# Editing a nanobody against an ArsR family regulator

The target is a bacterial ArsR family transcriptional regulator.

Target sequence: MYYLSVMKREEQNMAEERRFEILKALAHPTRVEILEILRRGEECVCRIVPAVAGSQPNTSKHLAILKNAGILSTRQEGTMTFYWVVDTRVYEILDLADQMVKRMERERAA

Starting nanobody, numbered sequentially along the chain: QVQLVESGGGLVQVGGSLRLSCVVSGSDFSSYNVGWYRQAPGKRREMVADIYTDGGTVYAGSVKGRFTISRDNAKKTSYLQMNNVKPEDTGVYYCRLTNGHNYWGQGTQVTVSS

Backbone model:
Amino acid sequence: MYYLSVMKREEQNMAEERRFEILKALAHPTRVEILEILRRGEECVCRIVPAVAGSQPNTSKHLAILKNAGILSTRQEGTMTFYWVVDTRVYEILDLADQMVKRMERERAA
Amino acid sequence: QVQLVESGGGLVQVGGSLRLSCVVSGSDFSSYNVGWYRQAPGKRREMVADIYTDGGTVYAGSVKGRFTISRDNAKKTSYLQMNNVKPEDTGVYYCRLTNGHNYWGQGTQVTVSS
């Protein structure tokens, strides 16, 4: 009973930590650009890098951040590396942020 | 070997309805999220709807209120109910399974005519 209660609390704390990791991973304009490209389902690195502003090493760093946060998954196919979003509910977060910004823009223009 | 077979495509009149099916074999279907994507000629593939292992759903803004995604884990099947279809809904519809893996079907053609 007692250590089951402690284990349950630790699992809850780890879940809360993962939520923050997801939010931190979304908080960068380059990573948002990558996610917008991936709305199509999947893309190879060869098509992601030229579509994103910045250098190839910097883009690979951002892909790794998104992967390590559990937002992206990857596979190798020959010499090509493909990425995709595992759970597209991350787009709901981005879209809600967009709606908040649009409301602010309308209020400013009024 | 994971296989996804879409069916139910065809010709449908503007404002009409169509139901697509995606039958999956060779996997524990219940552990995968299911997505429907579409691609019109000369355009990039786009997400239409997703249904998750917990039953939650997400829709593209262009289809919200008109399309409904569902799944039947016992039949290893996902459905896309398309209501009040528009010419811009024309394209090849693909179903997709994902978690740590990413599998695609061959697609089924939907053509909306006036």

The structures and binding changes described here are all computed predictions, and none has been measured.

## 1. Position 100 in CDR3

Q: Would the Gly100→Arg candidate be predicted to bind better or worse than the parent sequence, our best design so far?

A: Worse. The backbone of the binder's Gly100 hydrogen-bonds to Ser73, on a target strand. With arginine, the nanobody has no reliable modelled placement. The loop may depend on glycine's small size or flexibility.

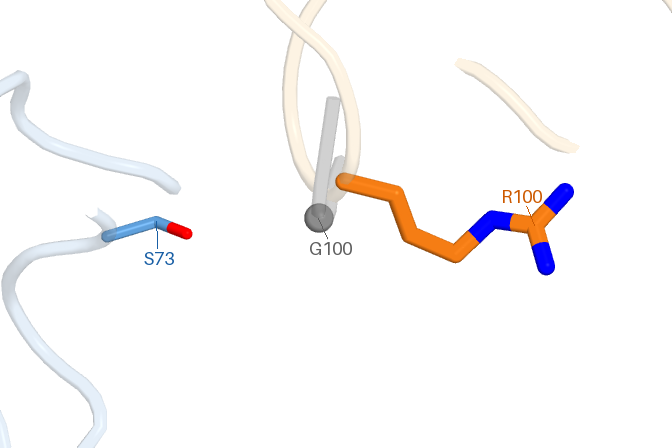
Gly100→Arg near target Ser73, laid onto the parent's pose, with the old side chain gray, the new one orange and the target's residues blue. Here and below, any dashes link polar atoms that lie close in one sampled model; the text goes by what most predictions agree on, which may be fewer bonds.

## 2. Position 101 in CDR3

Q: Is predicted binding preserved, improved or reduced following His101→Leu?

A: Reduced. His101 only grazes the target's Trp84, and the leucine candidate cannot be placed with confidence. So faint a contact does not explain the loss.

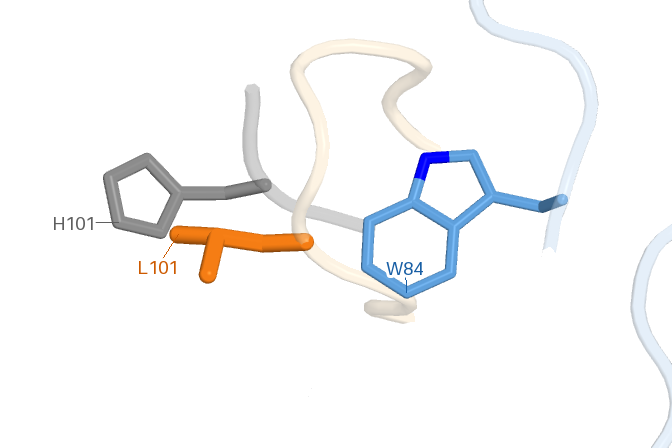
His101→Leu near target Trp84, laid onto the parent's pose.

## 3. Positions 96 and 98 in CDR3

Q: Do Arg96→Tyr and Thr98→Ile together favour or disfavour predicted binding?

A: They disfavour it. In the parent, Arg96 rests against the target's Gly41, and Thr98 hydrogen-bonds to the target's Trp84. The candidate's pose is uncertain. Isoleucine lacks threonine's hydroxyl, and tyrosine replaces a flexible cation with a rigid ring, so either edit could be responsible.

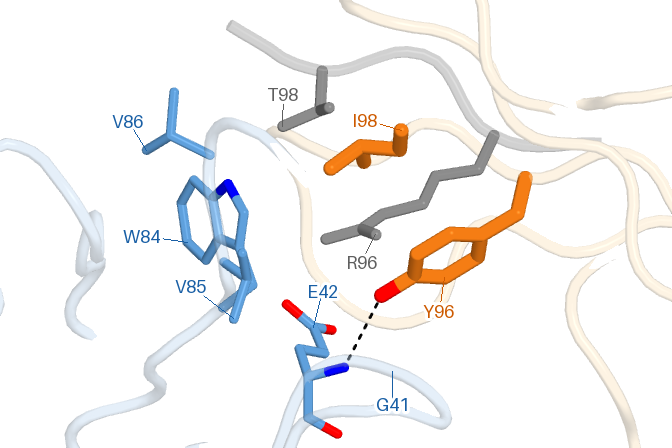
Arg96→Tyr and Thr98→Ile with target Gly41, Glu42, Trp84, Val85 and Val86.

## 4. Position 99 in CDR3

Q: With Asn99→Met, should we expect better or worse binding than the parent's?

A: Worse. Asn99 lies at the fringe of the target's Ser73, Trp84 and Val86. Methionine is longer and more hydrophobic, and no dependable complex emerges with it. Perhaps the small polar asparagine helps to shape the loop.

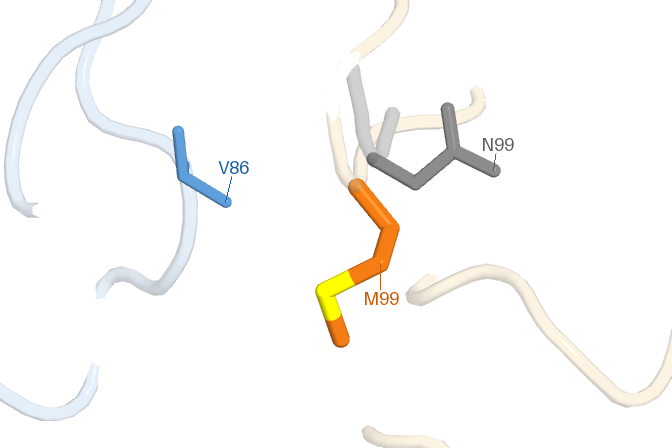
Asn99→Met beside target Val86.

## 5. Position 99 in CDR3

Q: Does Asn99→His preserve, improve or reduce modelled binding?

A: It reduces it. Histidine can still donate and accept hydrogen bonds, yet Asn99's light contact with the target again gives way to an uncertain pose. Polarity alone is apparently not enough, and the ring may be too bulky.

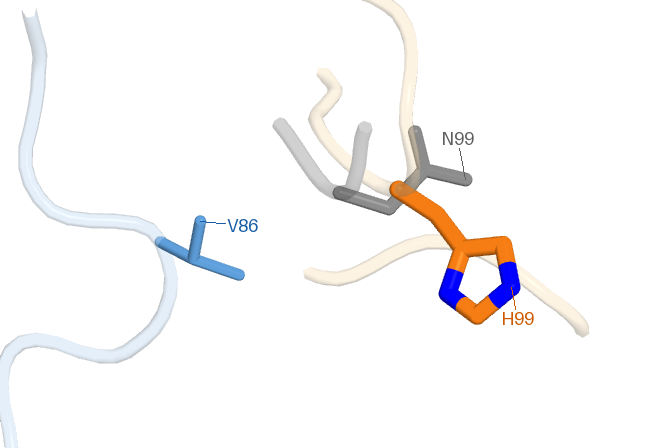
Asn99→His beside target Val86.

## 6. Position 52 in CDR2

Q: Is Tyr52→Lys predicted to favour binding or disfavour it?

A: To disfavour it. Tyr52 lies against the target's Asp87 and Arg89, and hydrogen-bonds to Thr88 and the Arg89 backbone. With lysine, no trustworthy pose is found. Although Asp87 offers an opposite charge, a charged group may be poorly tolerated where the ring packed.

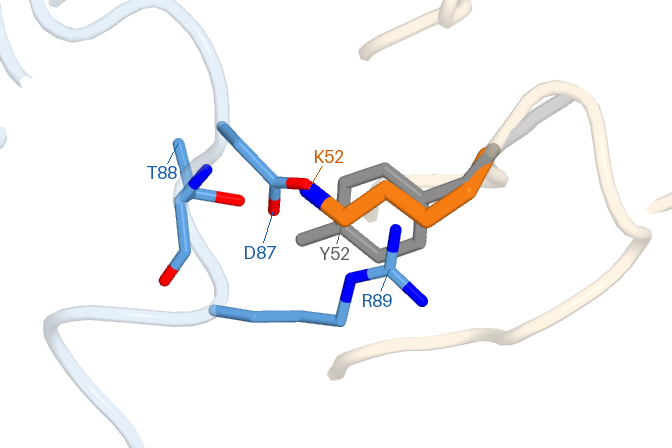
Tyr52→Lys near target Asp87, Thr88 and Arg89, laid onto the parent's pose.

## 7. Position 96 in CDR3

Q: Would the Arg96→Lys candidate bind better or worse than the parent in the model?

A: Worse. Lysine keeps the charge of Arg96, which sits against the target's Gly41, but the nanobody's placement becomes unreliable. This suggests that arginine's flat guanidinium group, with its several hydrogen-bond donors, supplies more than charge.

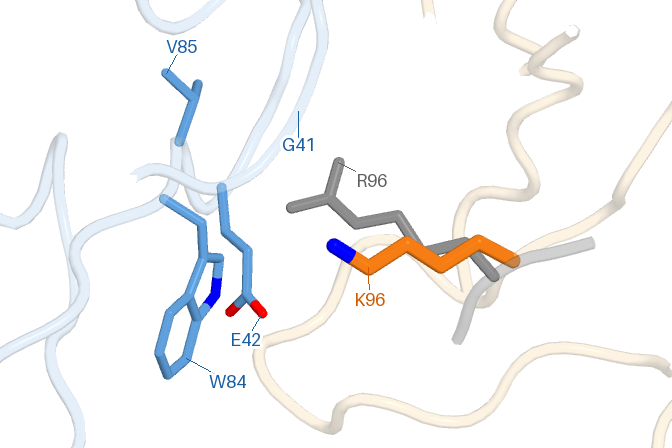
Arg96→Lys with target Gly41, Glu42, Trp84 and Val85.

## 8. Positions 101 and 102 in CDR3

Q: Following His101→Glu and Asn102→Leu, is computed binding preserved, improved or reduced?

A: Greatly improved, and this candidate becomes the parent sequence. Glu101 merely brushes the target's Trp84, as histidine did. Asn102 hydrogen-bonded to the target's Glu42 and lay against Trp84, whereas Leu102 gives up that bond and packs against both residues.

New hydrogen bonds also appear, from the binder's Arg45 to the target's Glu42 backbone, from Arg96 to the target's Val85 backbone, and from Trp104 to Glu42. Leucine plausibly suits the tryptophan ring and the nonpolar stem of the glutamate, but the edits come together, so neither can take the credit alone.

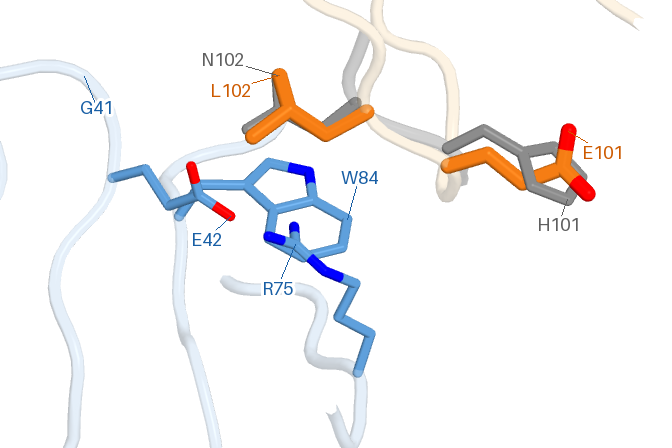
Asn102→Leu and His101→Glu with target Gly41, Glu42, Arg75 and Trp84.

## 9. Position 98 in CDR3

Q: Does Thr98→Ser favour or disfavour binding in the prediction?

A: It favours it, and the edit is carried forward. Thr98 hydrogen-bonded to the target's Trp84, while Ser98 bonds to the target's Val86 backbone. The backbone of the binder's Asn99 now bonds to Trp84. Dropping a methyl group while keeping the hydroxyl may let the loop settle more comfortably.

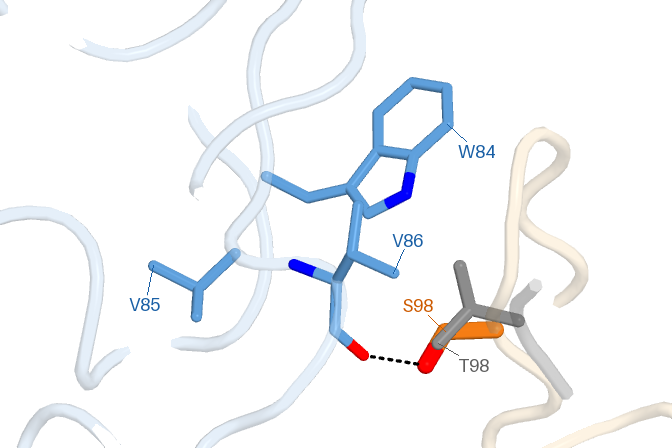
Thr98→Ser with target Trp84, Val85 and Val86.

## 10. Positions 100 and 102 in CDR3

Q: Would a candidate with Gly100→Pro and Leu102→Phe be expected to bind better or worse than the parent?

A: Far worse. The parent has Gly100's backbone bond to the target's Ser73 and Leu102's packing against the target's Glu42 and Trp84. The candidate has no convincing pose. Proline stiffens the backbone and removes its NH, while phenylalanine may crowd the space that leucine fills. Their effects cannot be separated.

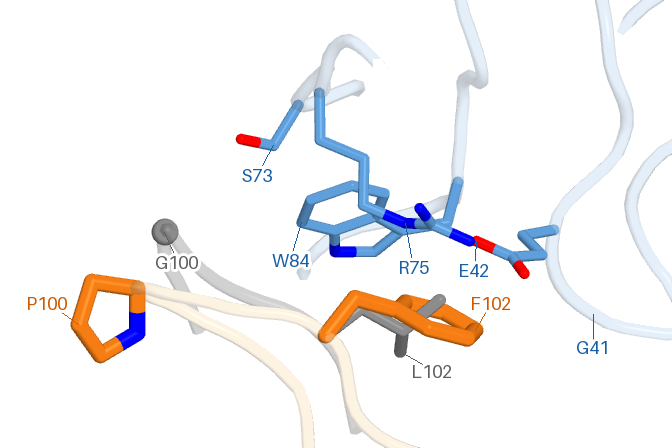
Leu102→Phe and Gly100→Pro with target Gly41, Glu42, Ser73, Arg75 and Trp84.

## 11. Position 56 in CDR2

Q: Is predicted binding preserved, improved or reduced by Gly56→His?

A: Reduced. Gly56 has no consistent contact with the target, whereas histidine reaches a target helix, leaning on Arg89 and hydrogen-bonding to Glu92. The binder's Tyr52 also regains a bond to the Arg89 backbone, but Ser98 loses its bond to the target's Val86 backbone. Added contacts in one loop may be outweighed by disturbance in another.

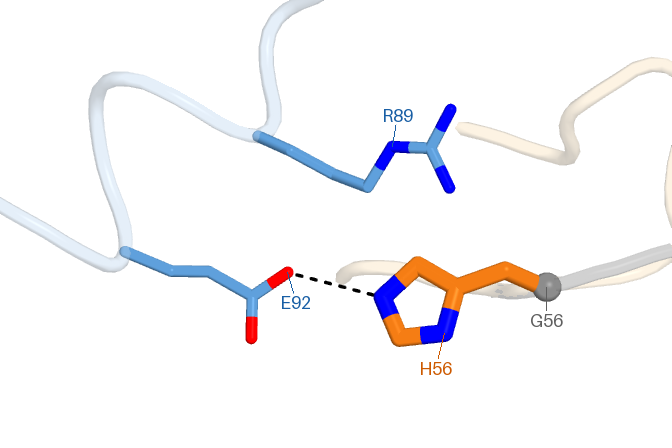
Gly56→His with target Arg89 and Glu92.

## 12. Positions 50 and 52 in CDR2

Q: Is the pair Asp50→Thr and Tyr52→Asp modelled as favouring or disfavouring binding?

A: As strongly disfavouring it. Asp50 and Tyr52 both hydrogen-bond to the target's Thr88. Asp50 also packs against it, and Tyr52 covers the target's Asp87 and Arg89. With both replaced, the complex cannot be modelled reliably. Removing the carboxylate at 50 could hurt, as could exchanging the ring at 52 for a charge near Asp87.

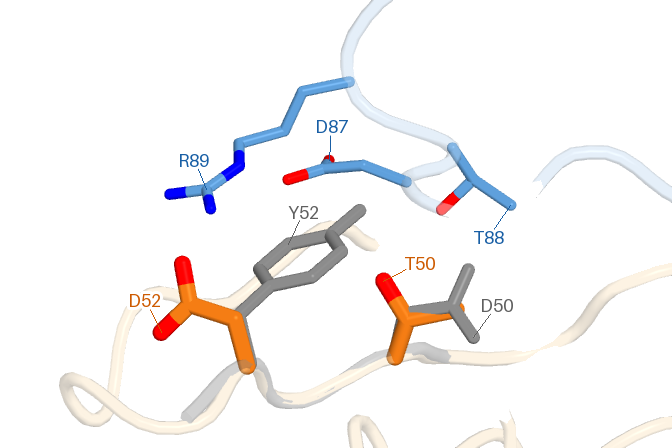
Tyr52→Asp and Asp50→Thr near target Asp87, Thr88 and Arg89, laid onto the parent's pose.

## 13. Position 58 in CDR2 and position 100 in CDR3

Q: With Val58→Asp and Gly100→Leu, is binding predicted to be better or worse than the parent's?

A: Worse. Val58 rests against the target's Glu92, and aspartate keeps that contact while bringing like charges together. Leu100 retains the backbone bond to the target's Ser73. Elsewhere, the binder's Asn33 loses its bond to the target's Val86 backbone, and Asp50 and Tyr52 stop packing against Thr88 and Asp87, respectively. Repulsion is a plausible cause, though the loss of glycine may contribute.

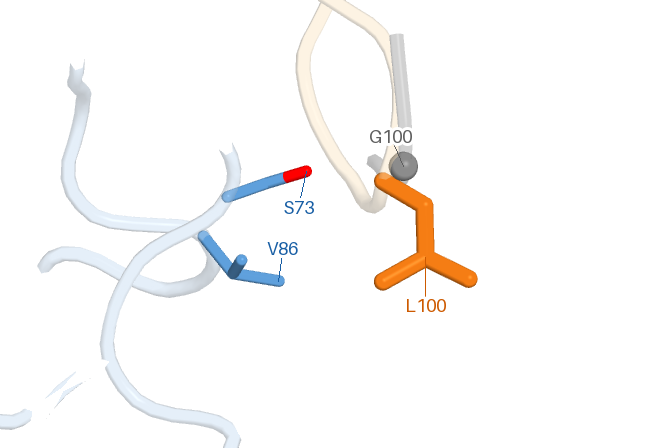
Gly100→Leu with target Ser73 and Val86.

## 14. Position 52 in CDR2

Q: Does Tyr52→Glu leave computed binding preserved, improved or reduced?

A: Sharply reduced. Tyrosine packs against the target's Asp87 and Arg89 and bonds to Thr88, while glutamate yields no credible pose. In principle it could pair with Arg89, but lysine and glutamate have now each lowered predicted binding on their own. This patch seems to resist charge of either sign.

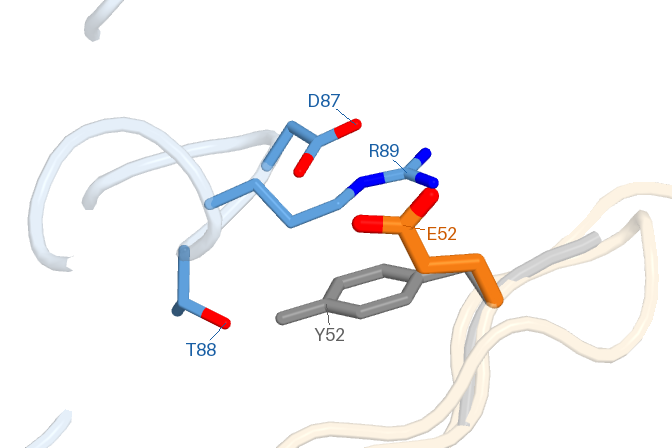
Tyr52→Glu near target Asp87, Thr88 and Arg89, laid onto the parent's pose.

## 15. Position 52 in CDR2 and position 102 in CDR3

Q: Should we expect Tyr52→Arg with Leu102→Val to favour binding or disfavour it?

A: To disfavour it heavily. The candidate's placement is too uncertain to read contacts from. Arginine puts another charge where Tyr52 met the target's Asp87, Thr88 and Arg89. Valine is shorter than leucine and may not span the target's Glu42 and Trp84. Either change could account for the decline.

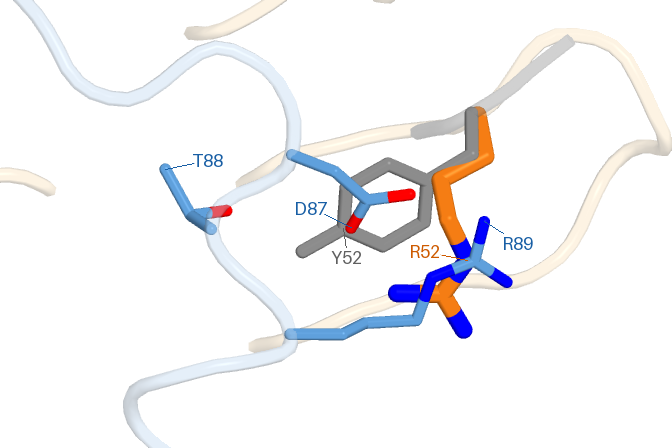
Tyr52→Arg near target Asp87, Thr88 and Arg89, laid onto the parent's pose.

## 16. Position 33 in CDR1 and position 96 in CDR3

Q: Would Asn33→Ser with Arg96→Lys give better or worse predicted binding than the parent?

A: Much worse. Asn33 hydrogen-bonds to the target's Val86 backbone, which serine scarcely reaches. Arg96 packs against the target's Gly41 and bonds to the Gly41 and Val85 backbones, while lysine only skims Gly41. The binder's Ser98 also loses its bond to Val86, although Tyr52 gains one to the target's Arg89 backbone.

Reach and hydrogen-bond geometry probably matter here. The lysine edit was unfavourable alone in an earlier parent, but serine's share is unknown.

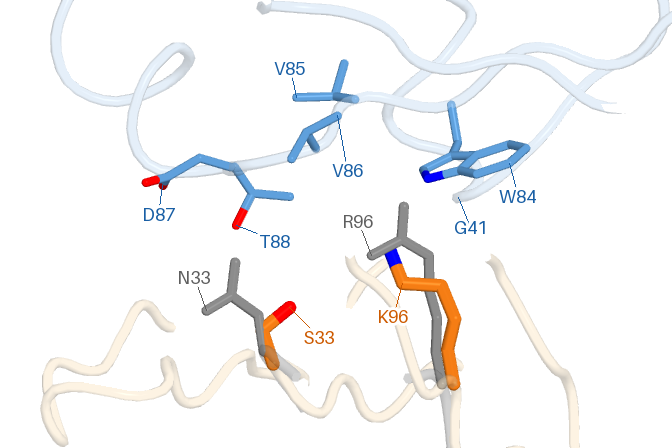
Arg96→Lys and Asn33→Ser with target Gly41, Trp84, Val85, Val86, Asp87 and Thr88.

## 17. Position 99 in CDR3

Q: After Asn99→Phe, is modelled binding preserved, improved or reduced?

A: Greatly reduced. The backbone of Asn99 bonds to the target's Trp84, which Phe99 hardly contacts. Asn33 loses its bond to the target's Val86 backbone, and Arg96 loses its packing against Gly41 and its bond to the Val85 backbone.

The binder's Met47 and Tyr52 gain bonds to the backbones of the target's Arg39 and Thr88, respectively, and Val58 meets Arg89, but these evidently do not compensate. As with methionine and histidine, a larger side chain may unsettle CDR3.

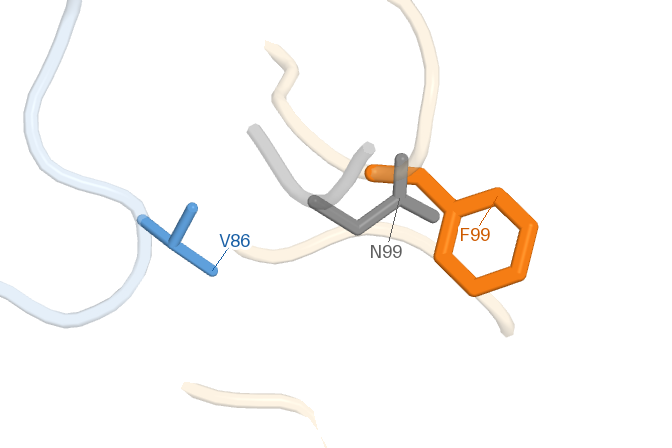
Asn99→Phe beside target Val86.

## 18. Position 52 in CDR2

Q: Does Tyr52→Leu favour or disfavour computed binding?

A: It favours it, and this candidate becomes the parent sequence. Leucine stays against the target's Arg89 but gives up tyrosine's contact with Asp87 and its bond to Thr88. The binder's Met47 and Val58 now pack against Thr88, and Met47 forms a backbone-to-backbone bond with the target's Arg39.

There are costs in CDR3. Arg96 no longer packs against the target's Gly41 or bonds to the Val85 backbone, and Ser98 loses its bond to Val86. Alongside the charged replacements, this suggests that position 52 needs an uncharged packing surface more than a hydroxyl. The smaller leucine may let its neighbours draw closer to the helix.

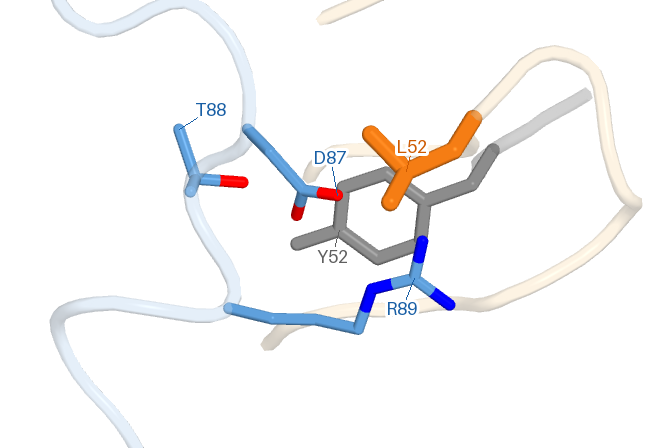
Tyr52→Leu with target Asp87, Thr88 and Arg89.

## 19. Position 50 in CDR2

Q: Would the Asp50→Asn candidate be predicted to bind better or worse than the parent?

A: Worse. Asparagine still packs against the target's Thr88 but loses aspartate's hydrogen bond to it. The side chains are nearly the same size, so the likely difference is that a charged carboxylate accepts a hydrogen bond more strongly than an amide.

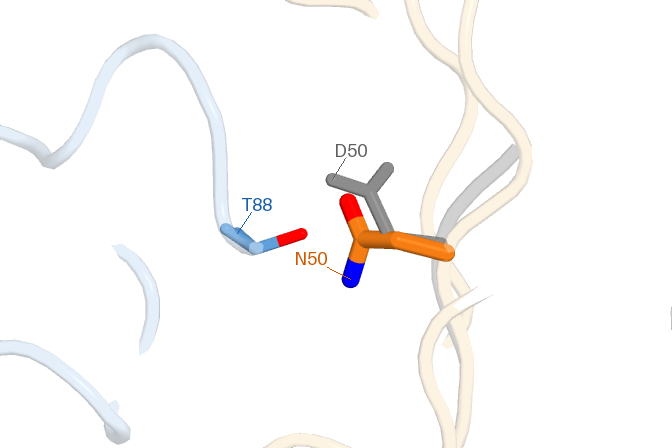
Asp50→Asn beside target Thr88.

## What the predictions favour

The best design is candidate 18, which carries Tyr52→Leu, Thr98→Ser, His101→Glu and Asn102→Leu. It has a confidently modelled interface and is predicted to bind far better than the starting nanobody.

Final sequence: QVQLVESGGGLVQVGGSLRLSCVVSGSDFSSYNVGWYRQAPGKRREMVADILTDGGTVYAGSVKGRFTISRDNAKKTSYLQMNNVKPEDTGVYYCRLSNGELYWGQGTQVTVSS

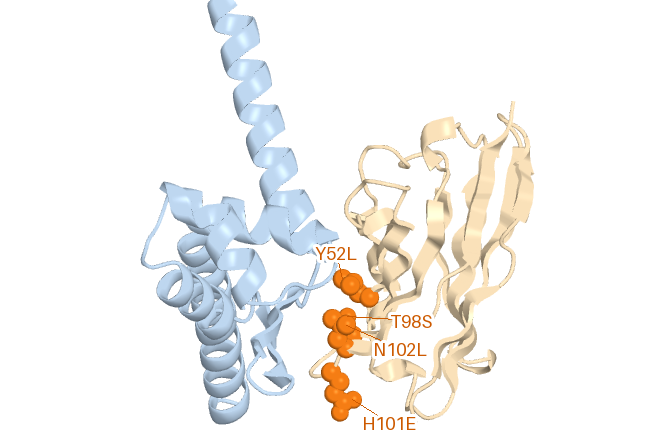
The whole final complex, with the target pale blue, the binder pale orange and the side chains that differ from the start as orange spheres.

Along the target helix bearing Thr88, Arg89 and Glu92, the predictions favour uncharged packing with well-placed polar partners. The binder's Met47, Leu52 and Val58 supply the packing, Asp50 hydrogen-bonds to Thr88, and Asp54, never edited, forms a salt bridge with Arg89.

Around the target's Arg40, Gly41 and Glu42, the unedited framework residues Tyr37, Arg44, Arg45 and Trp104 carry much of the contact, although Arg44 sits near the like charge of Arg40. The target's exposed backbone appears to want polar side chains with enough reach, such as Arg96 at Gly41 and Asn33 at Val86. Its Glu42 and Trp84 suit a medium-sized hydrophobic residue, Leu102, whose benefit is seen only together with Glu101. Small residues are favoured from 98 to 100, with serine, asparagine and glycine preferred even though they keep no steady contacts in the final model.

The predictions argue against charge at 52, an amide at 50, histidine at 56, lysine at 96, leucine at 101, and larger side chains at 99 or 100. On the weaker evidence of paired edits, they also discourage an acid at 58 facing the target's Glu92, serine at 33, and valine or phenylalanine at 102.